An antibody Fv against a MerR family regulator from Oenococcus sicerae

The starting design was an antibody Fv that sat on its target through the three loops of its heavy chain (HC), with the light chain (LC) making no steady contact. The target was a MerR family transcriptional regulator from Oenococcus sicerae, possibly just one domain of it. Every structure and outcome here came from computation, and none was checked by experiment.

The target sequence: MLSVKDVSKRLHLTAYTIRYYDDQGLFPNTSRDVNNQRQFAEDDLVWIHTIDCFRQAGMTVKELRHYTDLVQSGPSTQAERYQMILKLQKKAVSEMAAIQKRMIVINRKLAFYGQALTSDEKNQS

The starting Fv: VH: QVQLQQSGPELVRPGASVKMSCKASGYNTRHLIMHWVKQRPGQALEWIGMISELFSINTLNQKFRGKATLNVDKSSNTAYMQLSSLTSEDSAVYYCARYGYDSVYWGQGTTLTVSS VL: DIQMTQSPASLSASVGETVTITCRASENIYNSLTWYQQKQGKSPQLLVYNADYLAEGVPSRFSGSGSGTQFSLKINSLQPEDFGGYFCQHLFRSPYTFGGGTKLEVK

Numbering runs sequentially along each chain, without an antibody scheme. In CDR-H1, HC Arg30 and His31 hydrogen-bonded around target Asn29 and Asp43. In CDR-H2, HC Leu54 and Phe55 lay against the helix bearing target Val46 and Trp47. In CDR-H3, HC Tyr101 rested on target Leu11, Leu45 and His49, while HC Arg98 and Asp102 formed salt bridges with target Asp43 and Arg10.

Binding-wise, the HC R30E/L54T/S56Y variant was predicted to be severely impaired. It had no reliable pose, so its contacts could not be read. Arg30 had paired with target Asp44, and a glutamate there might be repelled, but the swaps could not be separated. The starting design remained the running best.

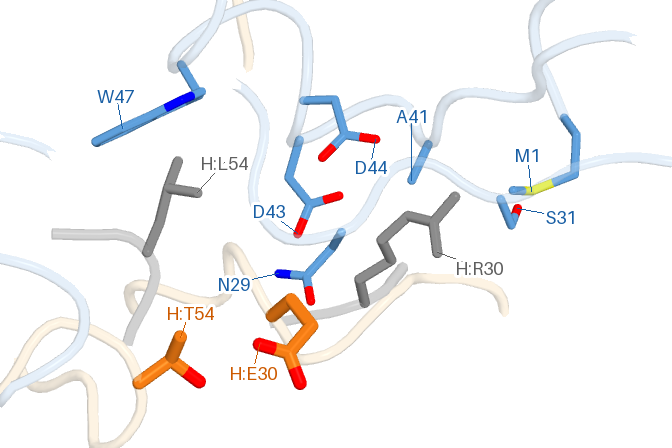
HC R30E and L54T, laid onto the earlier pose near target Asn29, Asp43, Asp44 and Trp47, with old side chains gray, new ones orange and target residues blue. Only one of the repeated predictions is pictured each time, with dashes for its possible hydrogen bonds; some don't hold up in repeat predictions, and the text doesn't count them.

Predicted binding strength for HC S56A seemed level with the running best. Alanine gave up the serine's hydrogen bond to the backbone of target Val71 but stayed against Gly74 and Pro75, suggesting that the hydroxyl was dispensable. The swap was not kept at this point.

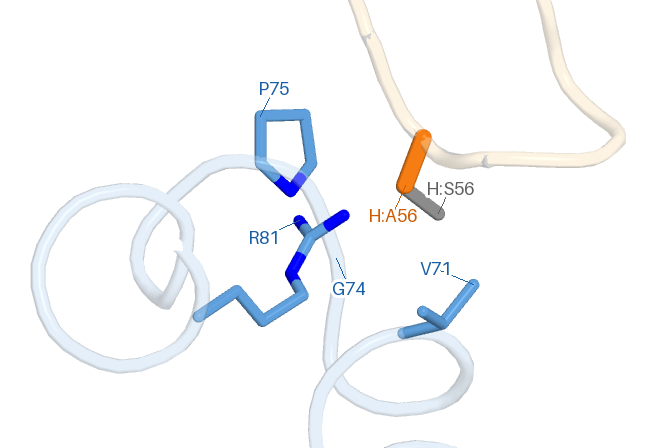
HC S56A beside target Val71, Gly74, Pro75 and Arg81.

With HC H31N/S56A/I57M, the modelled interaction was reinforced. Ala56 nestled against target Val71 and Gly74, and Met57 leaned on Gln78, which isoleucine had only grazed. Asn31 merely brushed target Asn29 and Asp43, where histidine had hydrogen-bonded. Since S56A alone had been neutral, the gain probably needed at least one other swap. This became the running best.

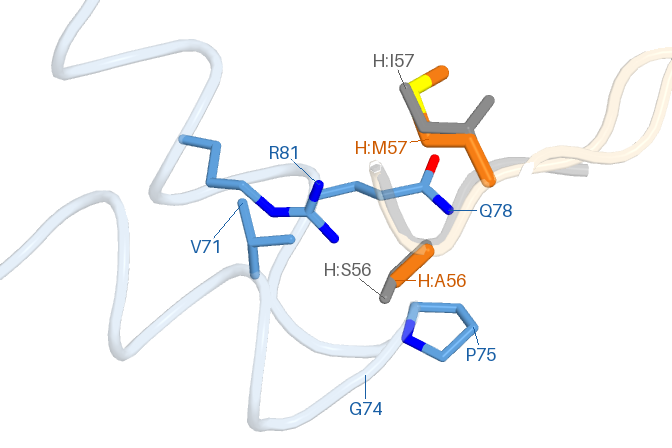
HC S56A and I57M with target Val71, Gly74, Pro75, Gln78 and Arg81.

HC F55V greatly weakened predicted binding. The phenyl ring had covered target Val46, Trp47 and Thr50, whereas valine made only a backbone hydrogen bond to Gln78. HC Leu54, Ala56 and Met57 lost contacts too, as though the ring had been seating the whole loop.

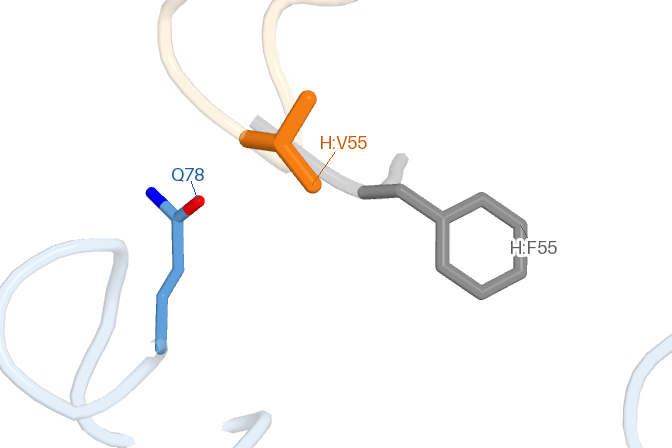
HC F55V near target Gln78, with the old binder laid onto the new pose.

For HC N28T/N58T with LC S94F, the computed consequence was no real difference. Thr28 left target Met1 and only skimmed Ala41 and Asp43, and the other positions had no steady contact before or after. HC Leu54 and Phe55 also lost some packing, so the contacts did not explain the tie. The swaps were set aside.

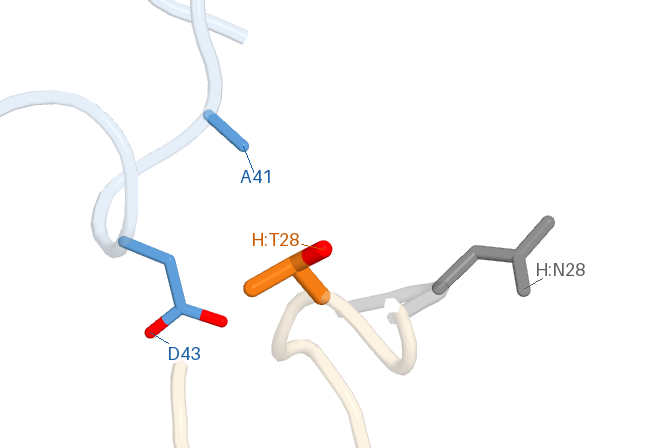
HC N28T near target Ala41 and Asp43, with the old binder laid onto the new pose.

Binding-wise, the variant with HC N58T/Y99Q and LC Y53I was predicted to be improved. None of these positions, in CDR-H2, CDR-H3 and CDR-L2, steadily touched the target before or after, so contacts offered no explanation and no single swap could be credited. All were carried forward.

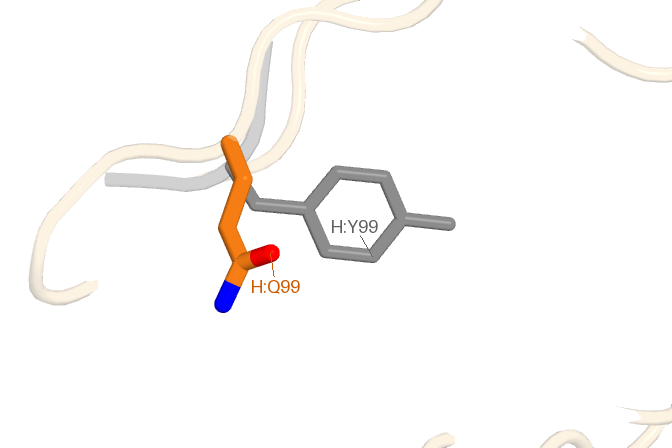
HC Y99Q, with no target residue close enough to draw.

Predicted binding strength for LC Y96Q seemed higher than for the running best. Neither residue at this CDR-L3 position made steady contact, yet HC Asn28 gained packing against target Met1, and HC Arg30 a hydrogen bond to the backbone of target Asn29. The smaller side chain may have let the heavy-chain loops settle differently. This variant became the running best.

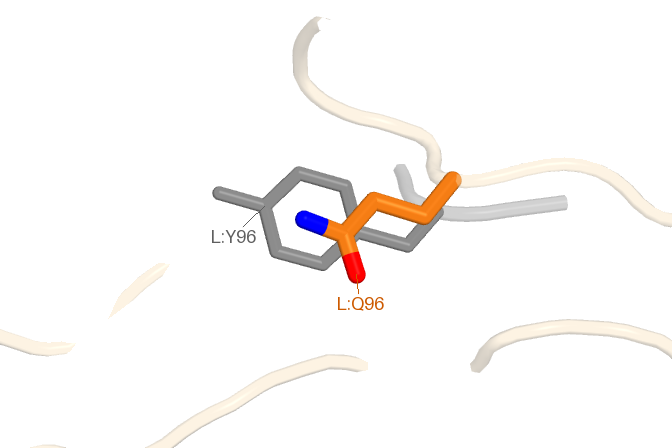
LC Y96Q, with no target residue near enough to show.

Due to HC N28F/L54V/F55W, the modelled interaction was badly undermined. Phe28 kept target Met1 but lost Ala41. Trp55 reached target Tyr67, but both it and the shorter Val54 let go of Val46, and HC Arg30 and Asn31 lost their backbone bonds to target Asp43. Within this combination, a larger ring apparently did not make a better fit.

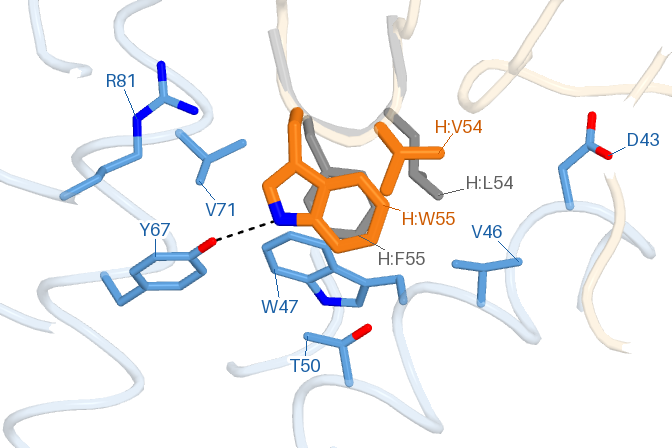
HC F55W and L54V among target Val46, Trp47, Thr50 and Tyr67.

HC R30S/F55G/R98Y sharply weakened predicted binding and left no trustworthy pose. Together the swaps removed the side chain that had bonded to target Asn29 and Ser31, the ring on Val46 and Trp47, and the salt bridge to Asp43. Given F55V, losing the ring might have been enough.

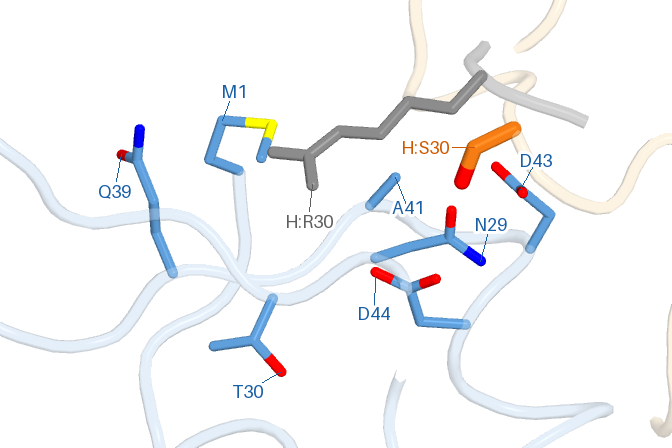
HC R30S, laid onto the earlier pose near target Asn29, Gln39, Ala41, Asp43 and Asp44.

For HC N28V/F55L/Y101L, the computed consequence was a large loss. Val28 came away from target Met1 and Ala41. Leu55 kept the backbone bond to target Arg81 but none of the ring's packing, and Leu101 traded target Leu11 for Val46. Hydrophobicity alone seemed a poor substitute for aromatic shape, though the blame could not be divided.

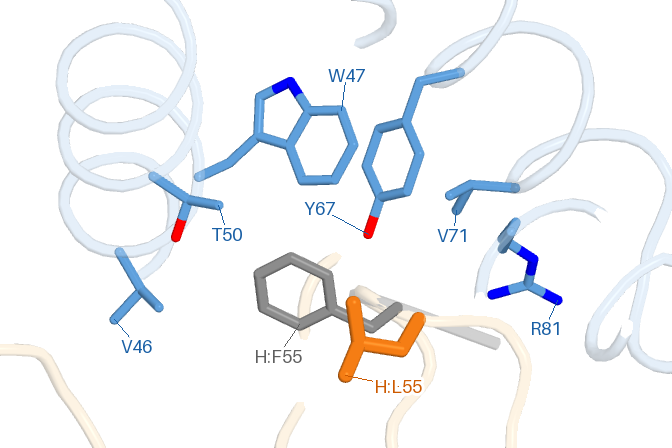
HC F55L with target Val46, Trp47, Thr50 and Arg81.

Binding-wise, the HC R98N variant was predicted to be essentially unchanged, although the salt bridge to target Asp43 vanished and asparagine made no steady contact in its place. A charge pair can contribute little when it barely repays the cost of shedding water, which may have applied here. Arg98 stayed.

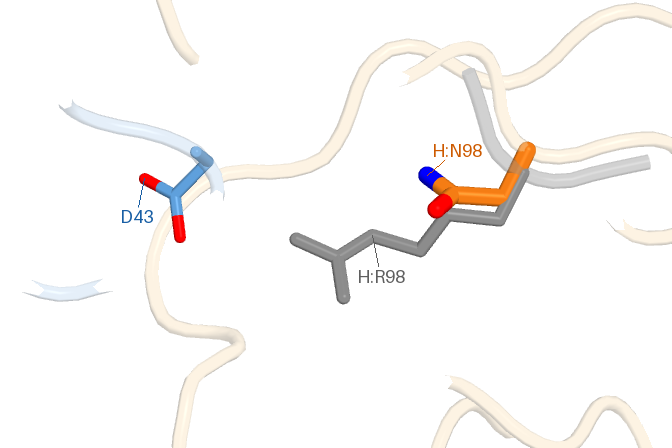
HC R98N beside target Asp43.

Predicted binding strength for HC L54T seemed lower than for the running best. Leucine had spanned target Val46 and Trp47, while the shorter, more polar threonine reached only Trp47. HC Asn31 also lost its backbone bond to target Asp43. The patch appeared to need leucine's nonpolar reach.

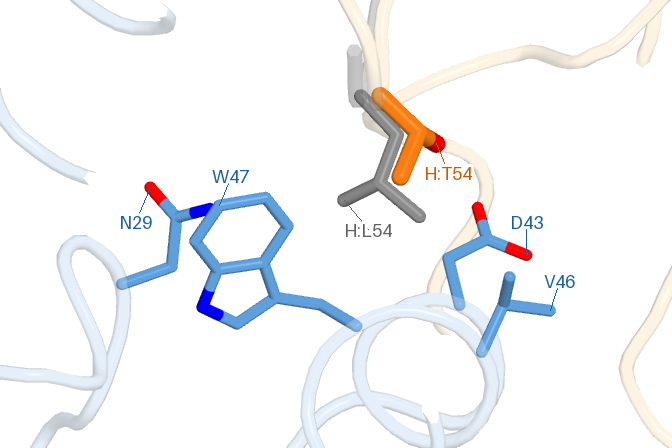
HC L54T with target Asn29, Asp43, Val46 and Trp47.

Due to HC L54N, the modelled interaction was heavily undermined. Asparagine is close to leucine in size, but it only grazed target Asp43, Trp47 and Val71, and HC Arg30 and Asn31 both lost their backbone bonds to Asp43. An amide presumably suited this greasy surface even less than threonine, which at least has a methyl group.

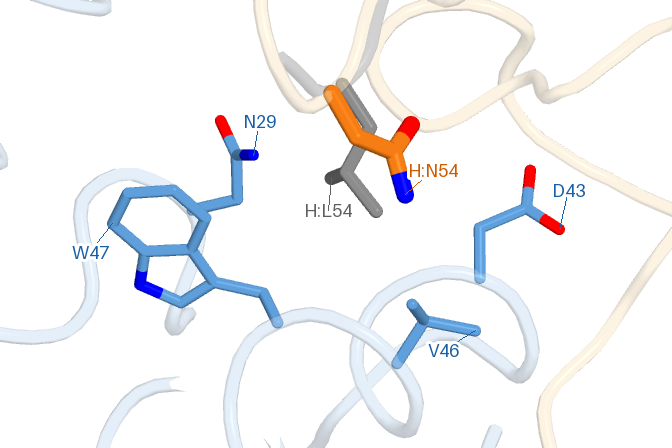
HC L54N with target Asn29, Asp43, Val46 and Trp47.

HC Y27W/F55Y/Y101I markedly weakened predicted binding. Trp27 just brushed target Glu42, where tyrosine had by then made no steady contact. Tyr55 gained a hydrogen bond to target Thr50 but lost Val46, and Ile101 picked up Val46 while abandoning Leu11 and Leu45. The new bond evidently did not offset the combined changes.

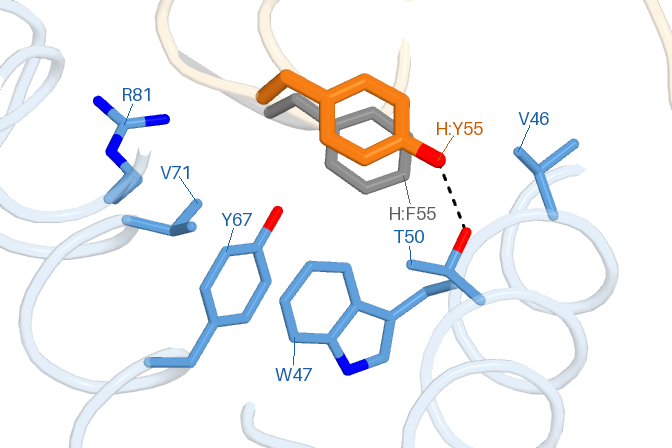
HC F55Y with target Val46, Trp47, Thr50 and Tyr67.

For HC N28A/R30Y/D102E, the computed consequence was a loss. Ala28 no longer touched target Met1 or Ala41. Tyr30 still rested on Ala41 but lacked the arginine's hydrogen bonds to Asn29, Ser31 and Asp43. Glu102 kept its charge yet lost the salt bridge to target Arg10. Any of these could have contributed.

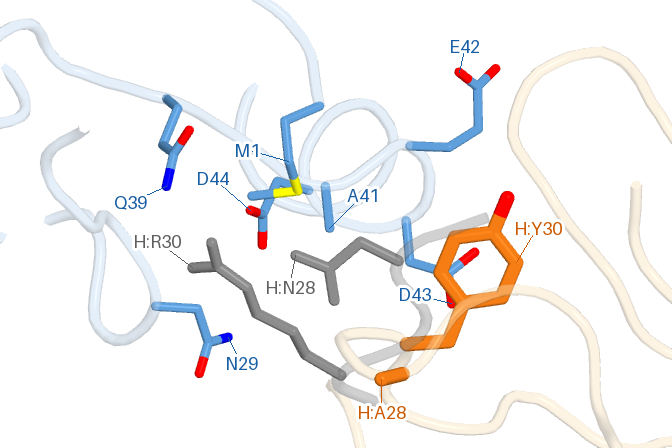
HC R30Y and N28A near target Met1, Asn29, Ala41 and Asp43.

Binding-wise, the HC M57D variant was predicted to be impaired, even though aspartate hydrogen-bonded to target Gln78, which methionine was by then only grazing. The contacts did not account for this, although placing a charge beside the interface may have cost more than the bond returned.

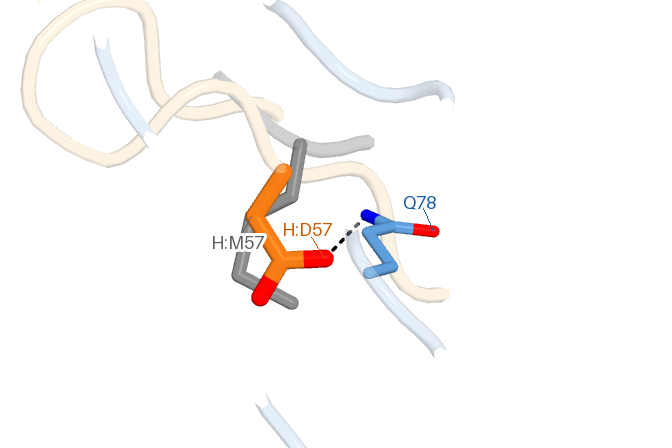
HC M57D beside target Gln78.

Predicted binding strength for HC F55M/G100S/Y101F seemed far lower than for the running best. Phe101 preserved the tyrosine's contacts with target Leu11, Leu45 and His49, and Ser100, like glycine, only skimmed the surface. Met55 held target Trp47 but lost Val46 and Thr50, making it the likeliest cause, though it was not tested alone.

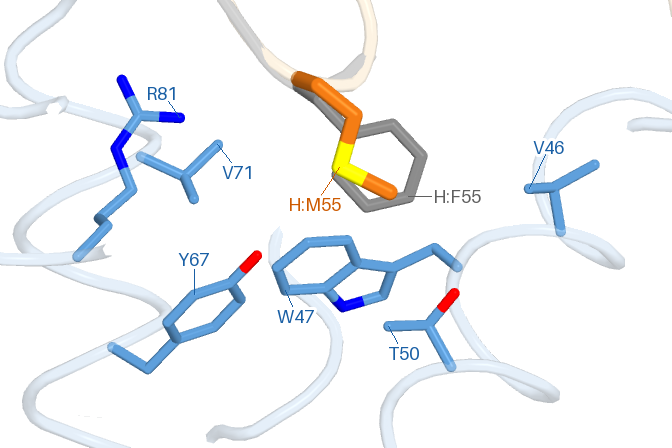
HC F55M with target Val46, Trp47, Thr50 and Arg81.

The best design overall was therefore the LC Y96Q variant, which carried HC H31N/S56A/I57M/N58T/Y99Q and LC Y53I/Y96Q. It was predicted to bind far better than the starting design, with moderate confidence in its modelled interface.

Its sequence: VH: QVQLQQSGPELVRPGASVKMSCKASGYNTRNLIMHWVKQRPGQALEWIGMISELFAMTTLNQKFRGKATLNVDKSSNTAYMQLSSLTSEDSAVYYCARQGYDSVYWGQGTTLTVSS VL: DIQMTQSPASLSASVGETVTITCRASENIYNSLTWYQQKQGKSPQLLVYNADILAEGVPSRFSGSGSGTQFSLKINSLQPEDFGGYFCQHLFRSPQTFGGGTKLEVK

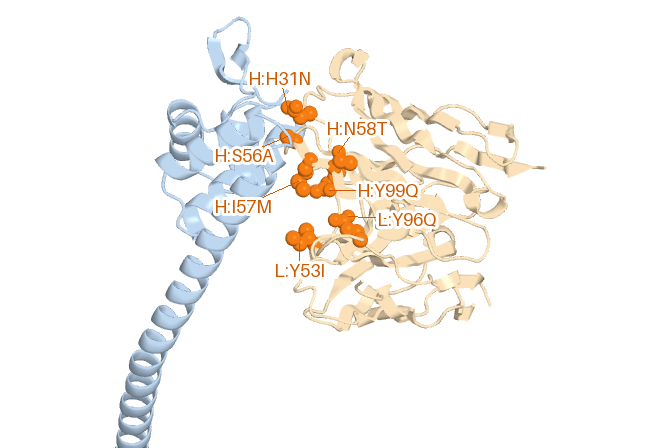
The whole final complex, with the target pale blue, the binder pale orange and side chains that differ from the start as orange spheres.

For this target, the predictions favored above all a nonpolar cover for its Val46, Trp47 and Thr50, supplied by leucine at HC 54 and phenylalanine at HC 55. Single swaps supported both choices, and every variant that replaced either residue fared worse. With less certainty, because they changed only in combinations, the predictions favored arginine at HC 30 to bond with target Asn29 and Ser31, and an aromatic ring at HC 101 to span target Leu11, Leu45 and His49. The same caution applied to HC Asp102, opposite target Arg10.

Alanine sufficed at HC 56, and the HC Arg98 salt bridge appeared optional. Some predicted gains came from positions with no steady target contact, most clearly glutamine at LC 96. The things to avoid were a polar or shortened side chain at HC 54, loss of the phenyl ring at HC 55, and aspartate at HC 57.